# Designing a minibinder for a CBS domain-containing protein

The target is a CBS domain-containing protein from the Terrabacteria group.

Target sequence: MKIREIMTTELVTVPSSATVMEAARLMRDADIGDVLIQDADQLTGILTDRDIAVRAVAEGLDCASTRVGDIMTRDLFTGMPDWDVDNASDLMAEEQIRRLPIVENGQLVGIISLGDLAVDAEPVEEGVACDALGEISKPAMPRIGAVRR

Starting binder: MSEEERRRRRRRLYREAFRLMLDLLEDGEDPEDALRKAIEYLVDEFGVNEFTEEDEEVLLRMIKVAKKFLNQ

Folding the sequences together gives this model.
């Protein structure tokens, strides 16, 4: 399965000229811990809620006038649409990334989360997993702790 | 509720269950207990008679993804 098959193409981005307050409001409204910064259709950075606390609030900056471009992280890990989902999963685990921007030809084309891998990726093909599935599906009251093989 | 609305609700609930599972594992809860609590959440939201084999496959991907991410 390829990343392009399950990635989200409805992107939540702001330009680097957006204020820190605007970014924080997007995080609140979308229930996410980060926003991507895109300038001229190119991914230029990422800003997290921790970054706002540490780089803006702790420094006494006015979030209503401070630009995200002044405090954003510019060095990003990215994936490509043609990657296998396992490649993305491996990178995200190794680098402790919960959301991975997907770039093609220098342009941001999507984003994938750990949740997307868990919900939308192909089923696990291992016998141990099948035994756990059999136990979960059997009764009206699922019993995870009583894994059946 | 339309079939499409039902499907969107189901997918939203899956993502919520995954977030719960991941939070519990980060807090040091045993993986089997974290998975059980996520299943209980989904069963409460779907209704026990609506829990299917497809739901099981999603839950097994959840635990696999969570364990890999947390290096467990």
């Amino acid at each position: 399965m390829k990343i392009r098959e399950i990635m989200t193409t409805e992107l939540v981005t702001v330009p680097s000229s957006a204020t820190v307050m605007e970014a924080a409001r997007l995080m609140r409204d979308a229930d996410i811990g980060d926003v991507l910064i895109q300038d001229a259709d190119q991914l230029t950075g990422i800003l997290t809620d921790r970054d706002i606390a540490v780089r803006a609030v702790a420094e006494g900056l006015d979030c209503a006038s401070t630009r995200v471009g002044d405090i954003m992280t510019r060095d990003l890990f990215t994936g490509m649409p043609d990657w296998d989902v396992d490649n993305a999963s491996d990178l995200m685990a190794e680098e402790q990334i919960r959301r991975l921007p997907i770039v093609e030809n220098g342009q941001l084309v999507g984003i994938i989360s750990l949740g997307d891998l868990a919900v939308d990726a192909e089923p696990v093909e291992e016998g141990v997993a099948c035994d756990a599935l059999g136990e979960i599906s059997k009764p009206a009251m699922p019993r995870i702790g009583a894994v059946r093989r | 509720m339309s079939e499409e609305e039902r499907r969107r609700r189901r997918r939203r609930l899956y993502r919520e269950a995954f977030r719960l599972m991941l939070d519990l594992l980060e807090d040091g809860e045993d993986p089997e207990d974290a998975l059980r609590k996520a299943i209980e959440y989904l069963v409460d939201e779907f209704g026990v008679n609506e829990f299917t084999e497809e739901d099981e496959e999603v839950l097994l991907r959840m635990i696999k993804v969570a364990k890999k991410f947390l290096n467990q």

All structures and binding effects here are computed, not measured, and may be mistaken.

## Round 1

What does F18T, in the binder's first helix, do?

Prediction: It binds much more weakly than the start. Phe18 rests against the target's Leu114, Gly115 and Ala118, while the threonine variant has no reliable placement. A small polar side chain probably cannot cover this nonpolar patch.

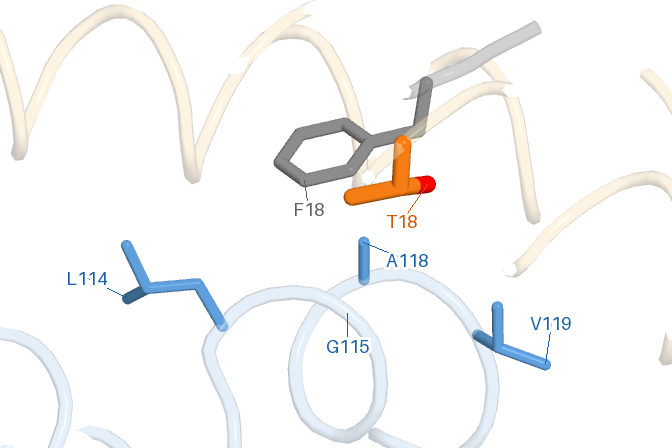
F18T near target Leu114, Gly115 and Ala118, with the old side chain gray, the new orange and the target blue. Throughout, dashed lines are the polar contacts of just the one model drawn; the text counts only contacts that most of the models share.

## Round 2

How does E56R, a charge reversal in the third helix, fare?

Prediction: Binding tightens, making this the best design so far. Glu56 touches the target's Leu133 and hydrogen-bonds to its Ser137. Arg56 only grazes that serine as the binder repositions, so the contacts do not explain the gain.

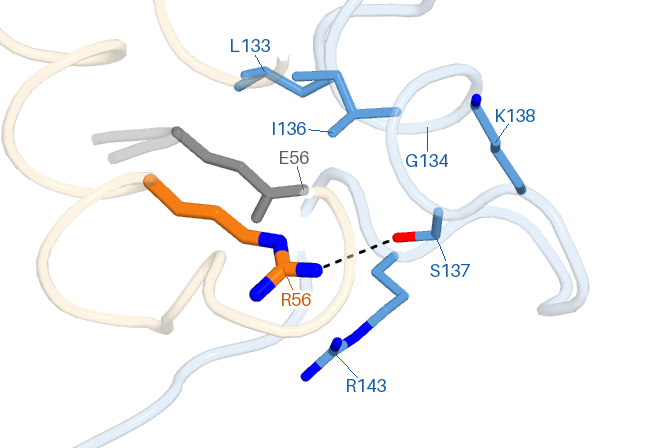
E56R near target Leu133 and Ser137.

## Round 3

What happens when Y14F, E26Q and I39V are added together?

Prediction: Binding is far weaker, and the swaps are dropped. Beforehand, Tyr14 touches the target's Val119, Glu26 forms a salt bridge with its Arg98, and Ile39 meets its Ala132 and Ile136. Afterwards, the binder cannot be placed dependably. Losing the charge pair may matter, but no swap is isolated.

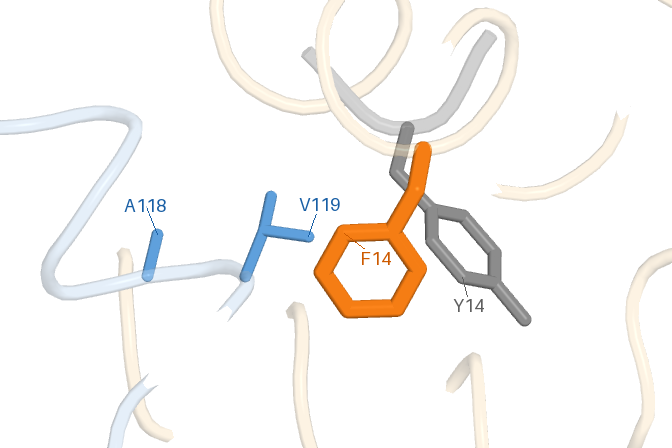
Y14F overlaid on the earlier pose, near target Ala118 and Val119.

## Round 4

What about Y14F with Q72L, at the binder's tip?

Prediction: This pair binds more tightly and becomes the best design so far. Phe14 still meets the target's nonpolar Val119, which the binder's Val58 now reaches too. Leu72 gives up glutamine's contacts with the target's Ala93 and Glu94. Either swap could be responsible, though Y14F now seems an unlikely cause of round 3's loss.

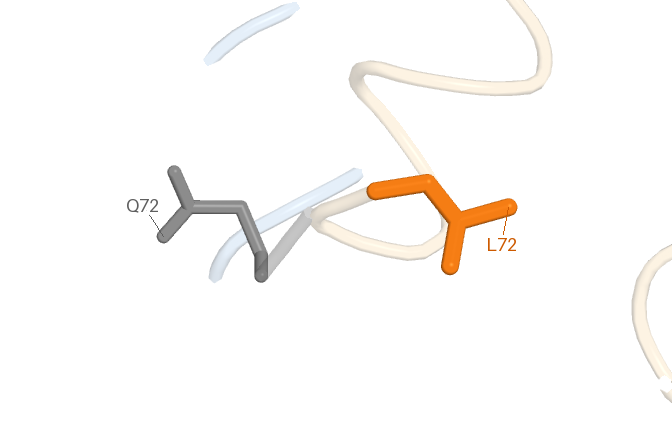
Q72L, with the old binder overlaid on the new pose and no target residue close enough to draw.

## Round 5

What does R61F do in the third helix?

Prediction: The variant binds much more weakly and is set aside. Arg61 lies against the target's Ala118 and Ala121; with phenylalanine, no convincing complex forms. A ring could suit alanines, so arginine's charge or flexibility may be what this design misses.

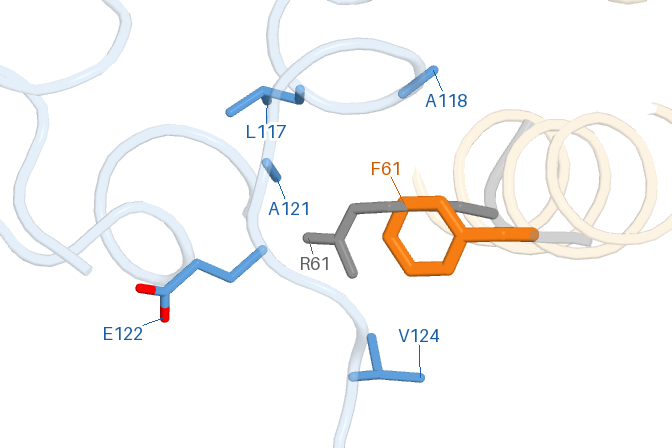
R61F overlaid on the earlier pose, near target Ala118 and Ala121.

## Round 6

How do E16R, E32L and D44K, which remove three negative charges, affect binding?

Prediction: Weaker binding rules them out. Binder positions 16 and 44 make no lasting contact before or after, while position 32 goes from brushing the target's Ala132 to brushing its Glu135. The binder moves and gains contacts elsewhere, leaving the loss unexplained.

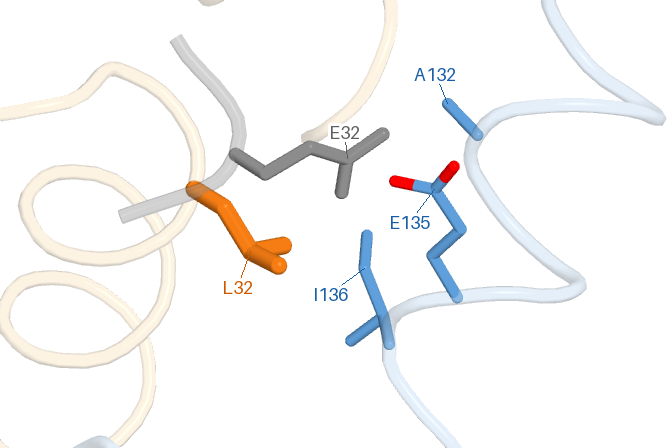
E32L near target Ala132, Glu135 and Ile136.

## Round 7

What if R61F is paired with R15Y, in the first helix?

Prediction: The pair binds far more weakly and is not kept. Arg15 forms salt bridges with the target's Asp116 and Asp120 and touches its Val119. With both arginines replaced, the binder finds no trustworthy position, perhaps for want of positive charge beside this acidic stretch.

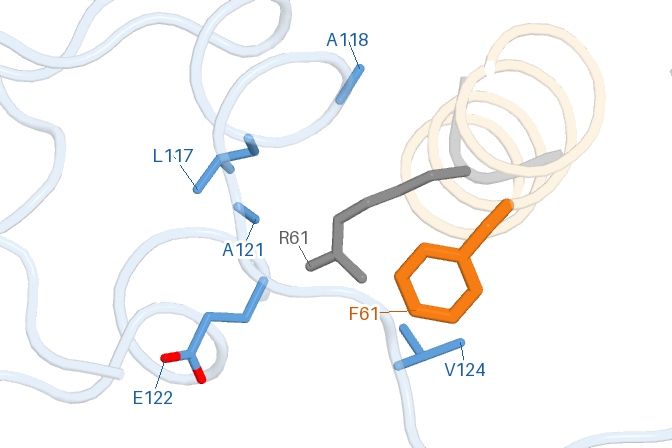
R61F overlaid on the earlier pose, near target Ala118 and Ala121.

## Round 8

How does R15Y do alongside L20M and F69Y?

Prediction: Binding is much weaker, so the best design so far stands. The binder docks differently, with Tyr15 at the target's Ala132 and Glu135, away from the aspartates. Tyr69 retains many of Phe69's contacts, including the target's Met92, Ile97 and Leu114, but loses its Ala93 and Arg98. Binder position 20 stays unengaged.

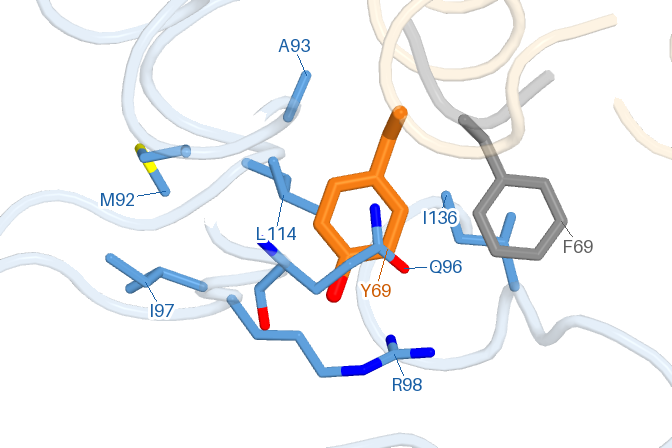
F69Y near target Met92, Gln96 and Ile97, with the old binder overlaid on the new pose.

## Round 9

What comes of F14M, which trades a ring for a flexible chain?

Prediction: It binds more weakly and is discarded. Met14 still touches the target's Val119, but the binder's Met62 and Val65 lose the target's Ala118 and Leu114, respectively. The ring may help seat this particular design.

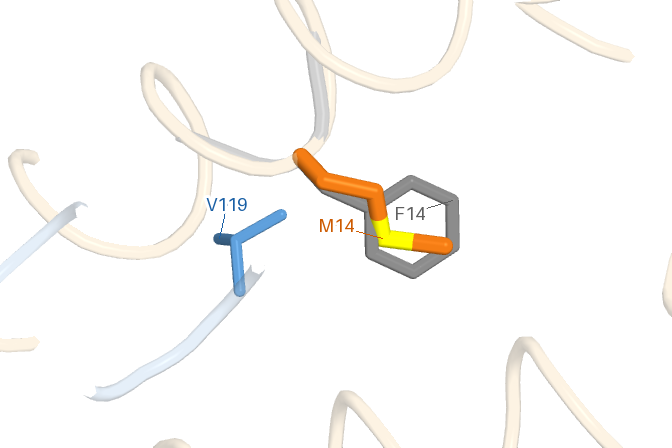
F14M beside target Val119, with the old binder overlaid on the new pose.

## Round 10

What do E26Y and R56H do together?

Prediction: They weaken binding sharply, and neither stays. Tyr26 merely skims the target's Ile144, forfeiting the salt bridge to its Arg98. His56 settles against the target's Leu133, while the binder's Lys68 loses contact with the target's Asp90. Together with round 3, this hints that Glu26's charge matters.

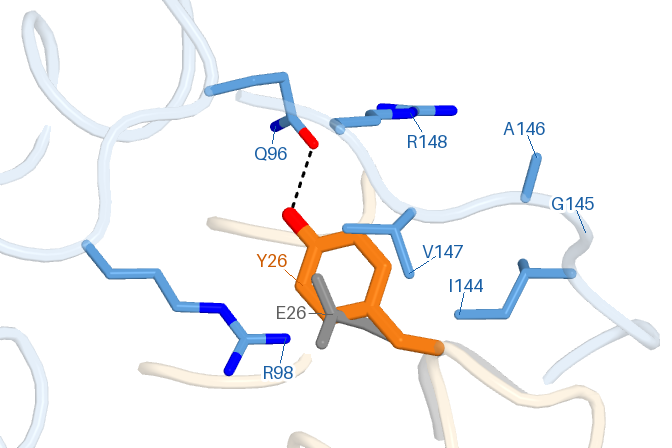
E26Y near target Arg98 and Ile144, with the old binder overlaid on the new pose.

## Round 11

How does L20F, in the first helix, fare?

Prediction: Binding is about the same, and leucine stays. Neither side chain holds a contact with the target, so the extra bulk probably has nothing to act on.

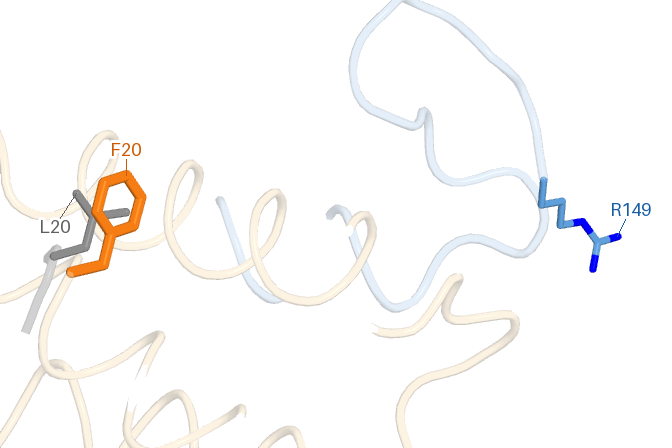
L20F near target Arg149.

## Round 12

What does R15Y do alone?

Prediction: It binds much more weakly and is dropped. The binder adopts another orientation, where Tyr15 hydrogen-bonds to the target's Asp131 and touches its Ala132. Arg15's salt bridges appear to hold this design in place.

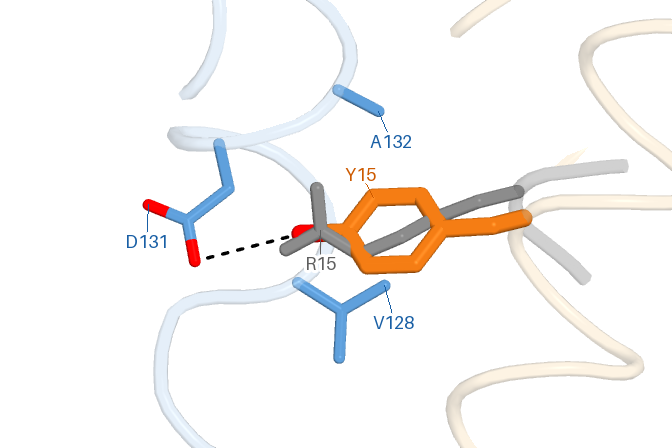
R15Y near target Asp131 and Ala132, with the old binder overlaid on the new pose.

## Round 13

What about F14M with R15L?

Prediction: Binding is far weaker, and both are rejected. The two positions leave the target's Val119, with Met14 faintly contacting its Glu125 and Val128, and Leu15 lying against its Val128 and Ala132. Leucine cannot form salt bridges, which may explain the relocation.

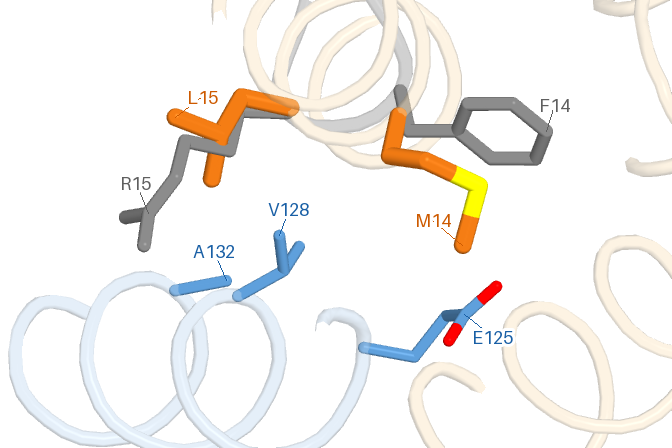
R15L and F14M near target Glu125, Val128 and Ala132, with the old binder overlaid on the new pose.

## Round 14

What happens when R15Y, V58R and R61F are combined?

Prediction: The trio binds more tightly and becomes the best design so far. Arg58 keeps valine's contact with the target's Val119 and adds hydrogen bonds to the backbone of its Ala118, Val119 and Ala121. Phe61 covers both target alanines and reaches its Pro123. Tyr15 lies along the target's Gly115, Asp116 and Val119, hydrogen-bonding to the aspartate.

Only V58R separates this from round 7, so it accounts for the reversal. Arginine suits the exposed carbonyls at a helix end, and probably supplies an anchor that lets both rings settle. The starting design's Arg61 bonds to these same backbone positions.

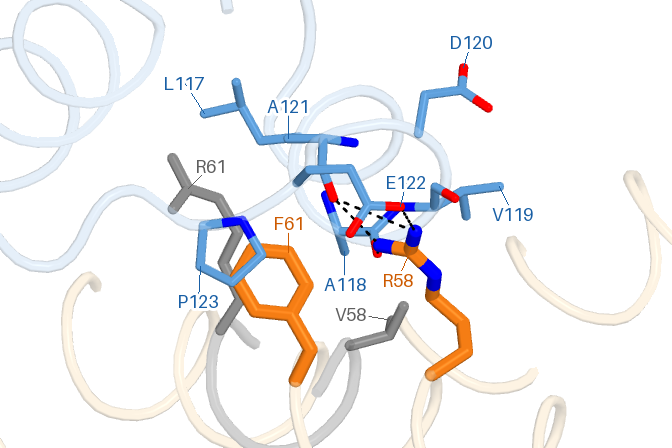
R61F and V58R near target Ala118, Val119, Ala121 and Pro123.

## Round 15

How do D23Q, R58H and F69L fare on this design?

Prediction: Much weaker binding rules them out, and no dependable complex emerges. Asp23 has no steady partner, but histidine probably cannot match Arg58's reach, and leucine offers less surface than Phe69 to the target's Met92, Ile97 and Leu114. Their effects cannot be separated.

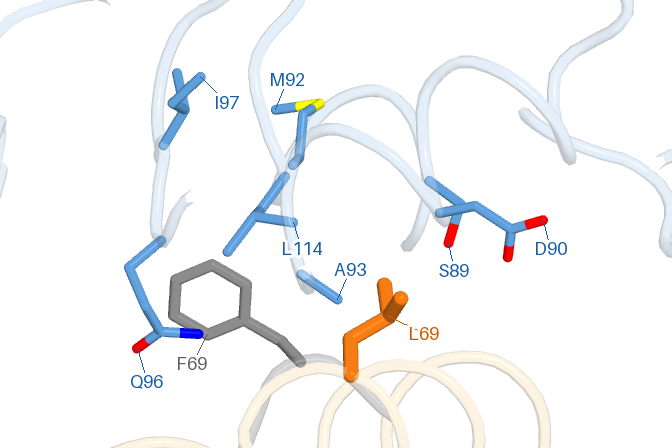
F69L overlaid on the earlier pose, near target Met92, Ile97 and Leu114.

## Round 16

What do K68F and F69M do at the third helix's end?

Prediction: They bind far more weakly and are left behind. Lys68 hydrogen-bonds to the target's Ser89 and pairs with its Asp90, neither of which a phenylalanine side chain can do. Phe69's ring goes too, and the variant's placement is uncertain.

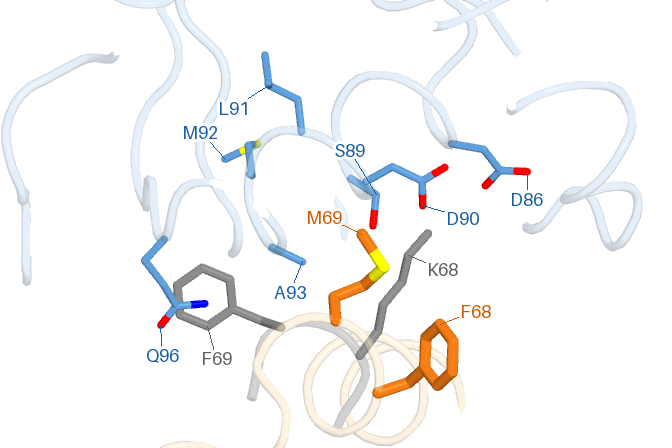
F69M and K68F overlaid on the earlier pose, near target Ser89, Asp90 and Met92.

## Round 17

What does F14M do on the current design?

Prediction: Binding is essentially unchanged, and Phe14 stays. Met14 keeps the target's Val119, which the binder's Met62 now also touches. Compared with round 9, the reworked interface seems less dependent on this ring.

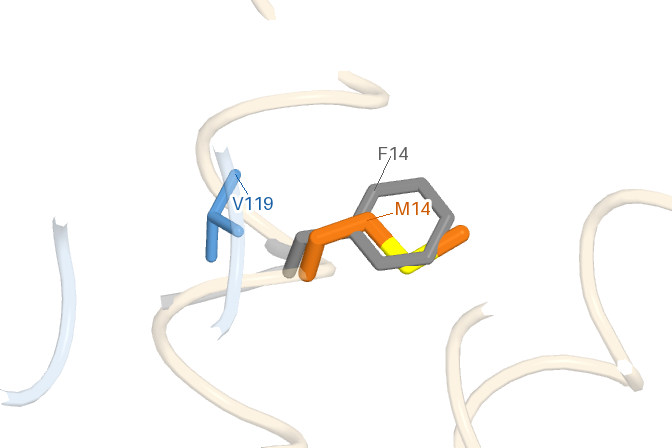
F14M beside target Val119.

## Round 18

What follows from D23E, F61I and V65A?

Prediction: Binding weakens greatly, so none is kept. Asp23 lies outside the interface, whereas Phe61 and Val65 both cover the target's Ala118. Shrinking both may leave a gap, though the variant docks too uncertainly to tell.

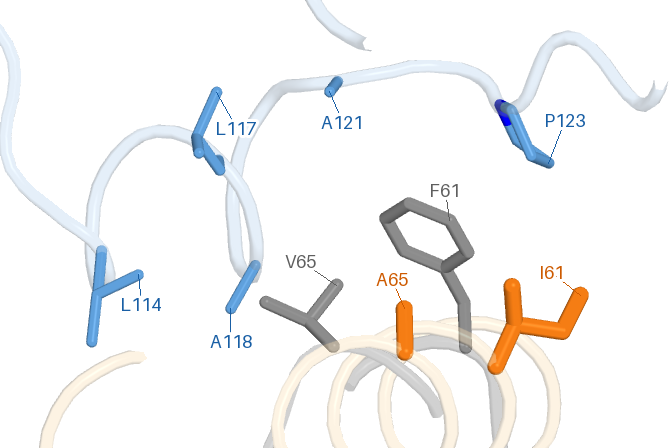
F61I and V65A overlaid on the earlier pose, near target Ala118, Ala121 and Pro123.

## Round 19

How does R8A, early in the first helix, fare?

Prediction: It binds about as tightly, and arginine stays. Neither residue steadily contacts the target, so this charge seems to contribute little.

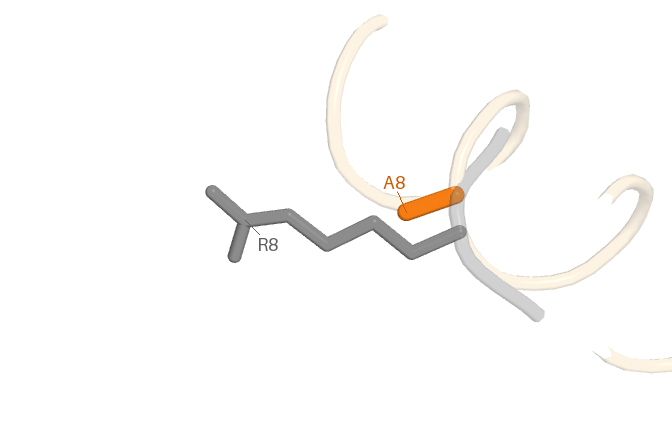
R8A, with no target residue close enough to draw.

## What the predictions favor

The best design overall comes from round 14 and carries Y14F, R15Y, E56R, V58R, R61F and Q72L. It is predicted to bind much more tightly than the start.

Final binder: MSEEERRRRRRRLFYEAFRLMLDLLEDGEDPEDALRKAIEYLVDEFGVNEFTEEDRERLLFMIKVAKKFLNL

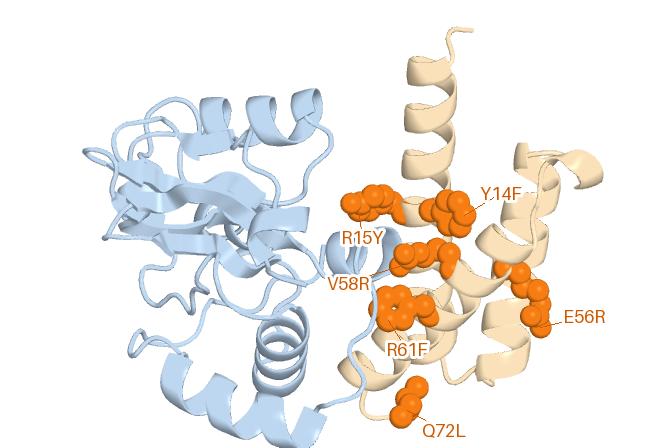
The final complex, with the target pale blue, the binder pale orange and changed side chains as orange spheres.

The predictions favor nonpolar cover for the target's Leu114 to Pro123 stretch, supplied by the binder's Phe14, Phe18, Leu22, Phe61, Met62 and Val65. The binder's Phe69 adds a ring against the target's Met92, Ile97 and Leu114.

Around this core, they favor complementary charges: the binder's Arg11, Glu26 and Lys68 pair with the target's Asp120, Arg98 and Asp90, respectively. They also favor binder Arg58 at the target's helix end, since Tyr15 and Phe61 fare well only in its company.

They argue against shrinking Phe18, or replacing Arg15 or Arg61 without that anchor. Swaps at Glu26, Lys68 and Phe69 also look risky, although each is tested only alongside other changes.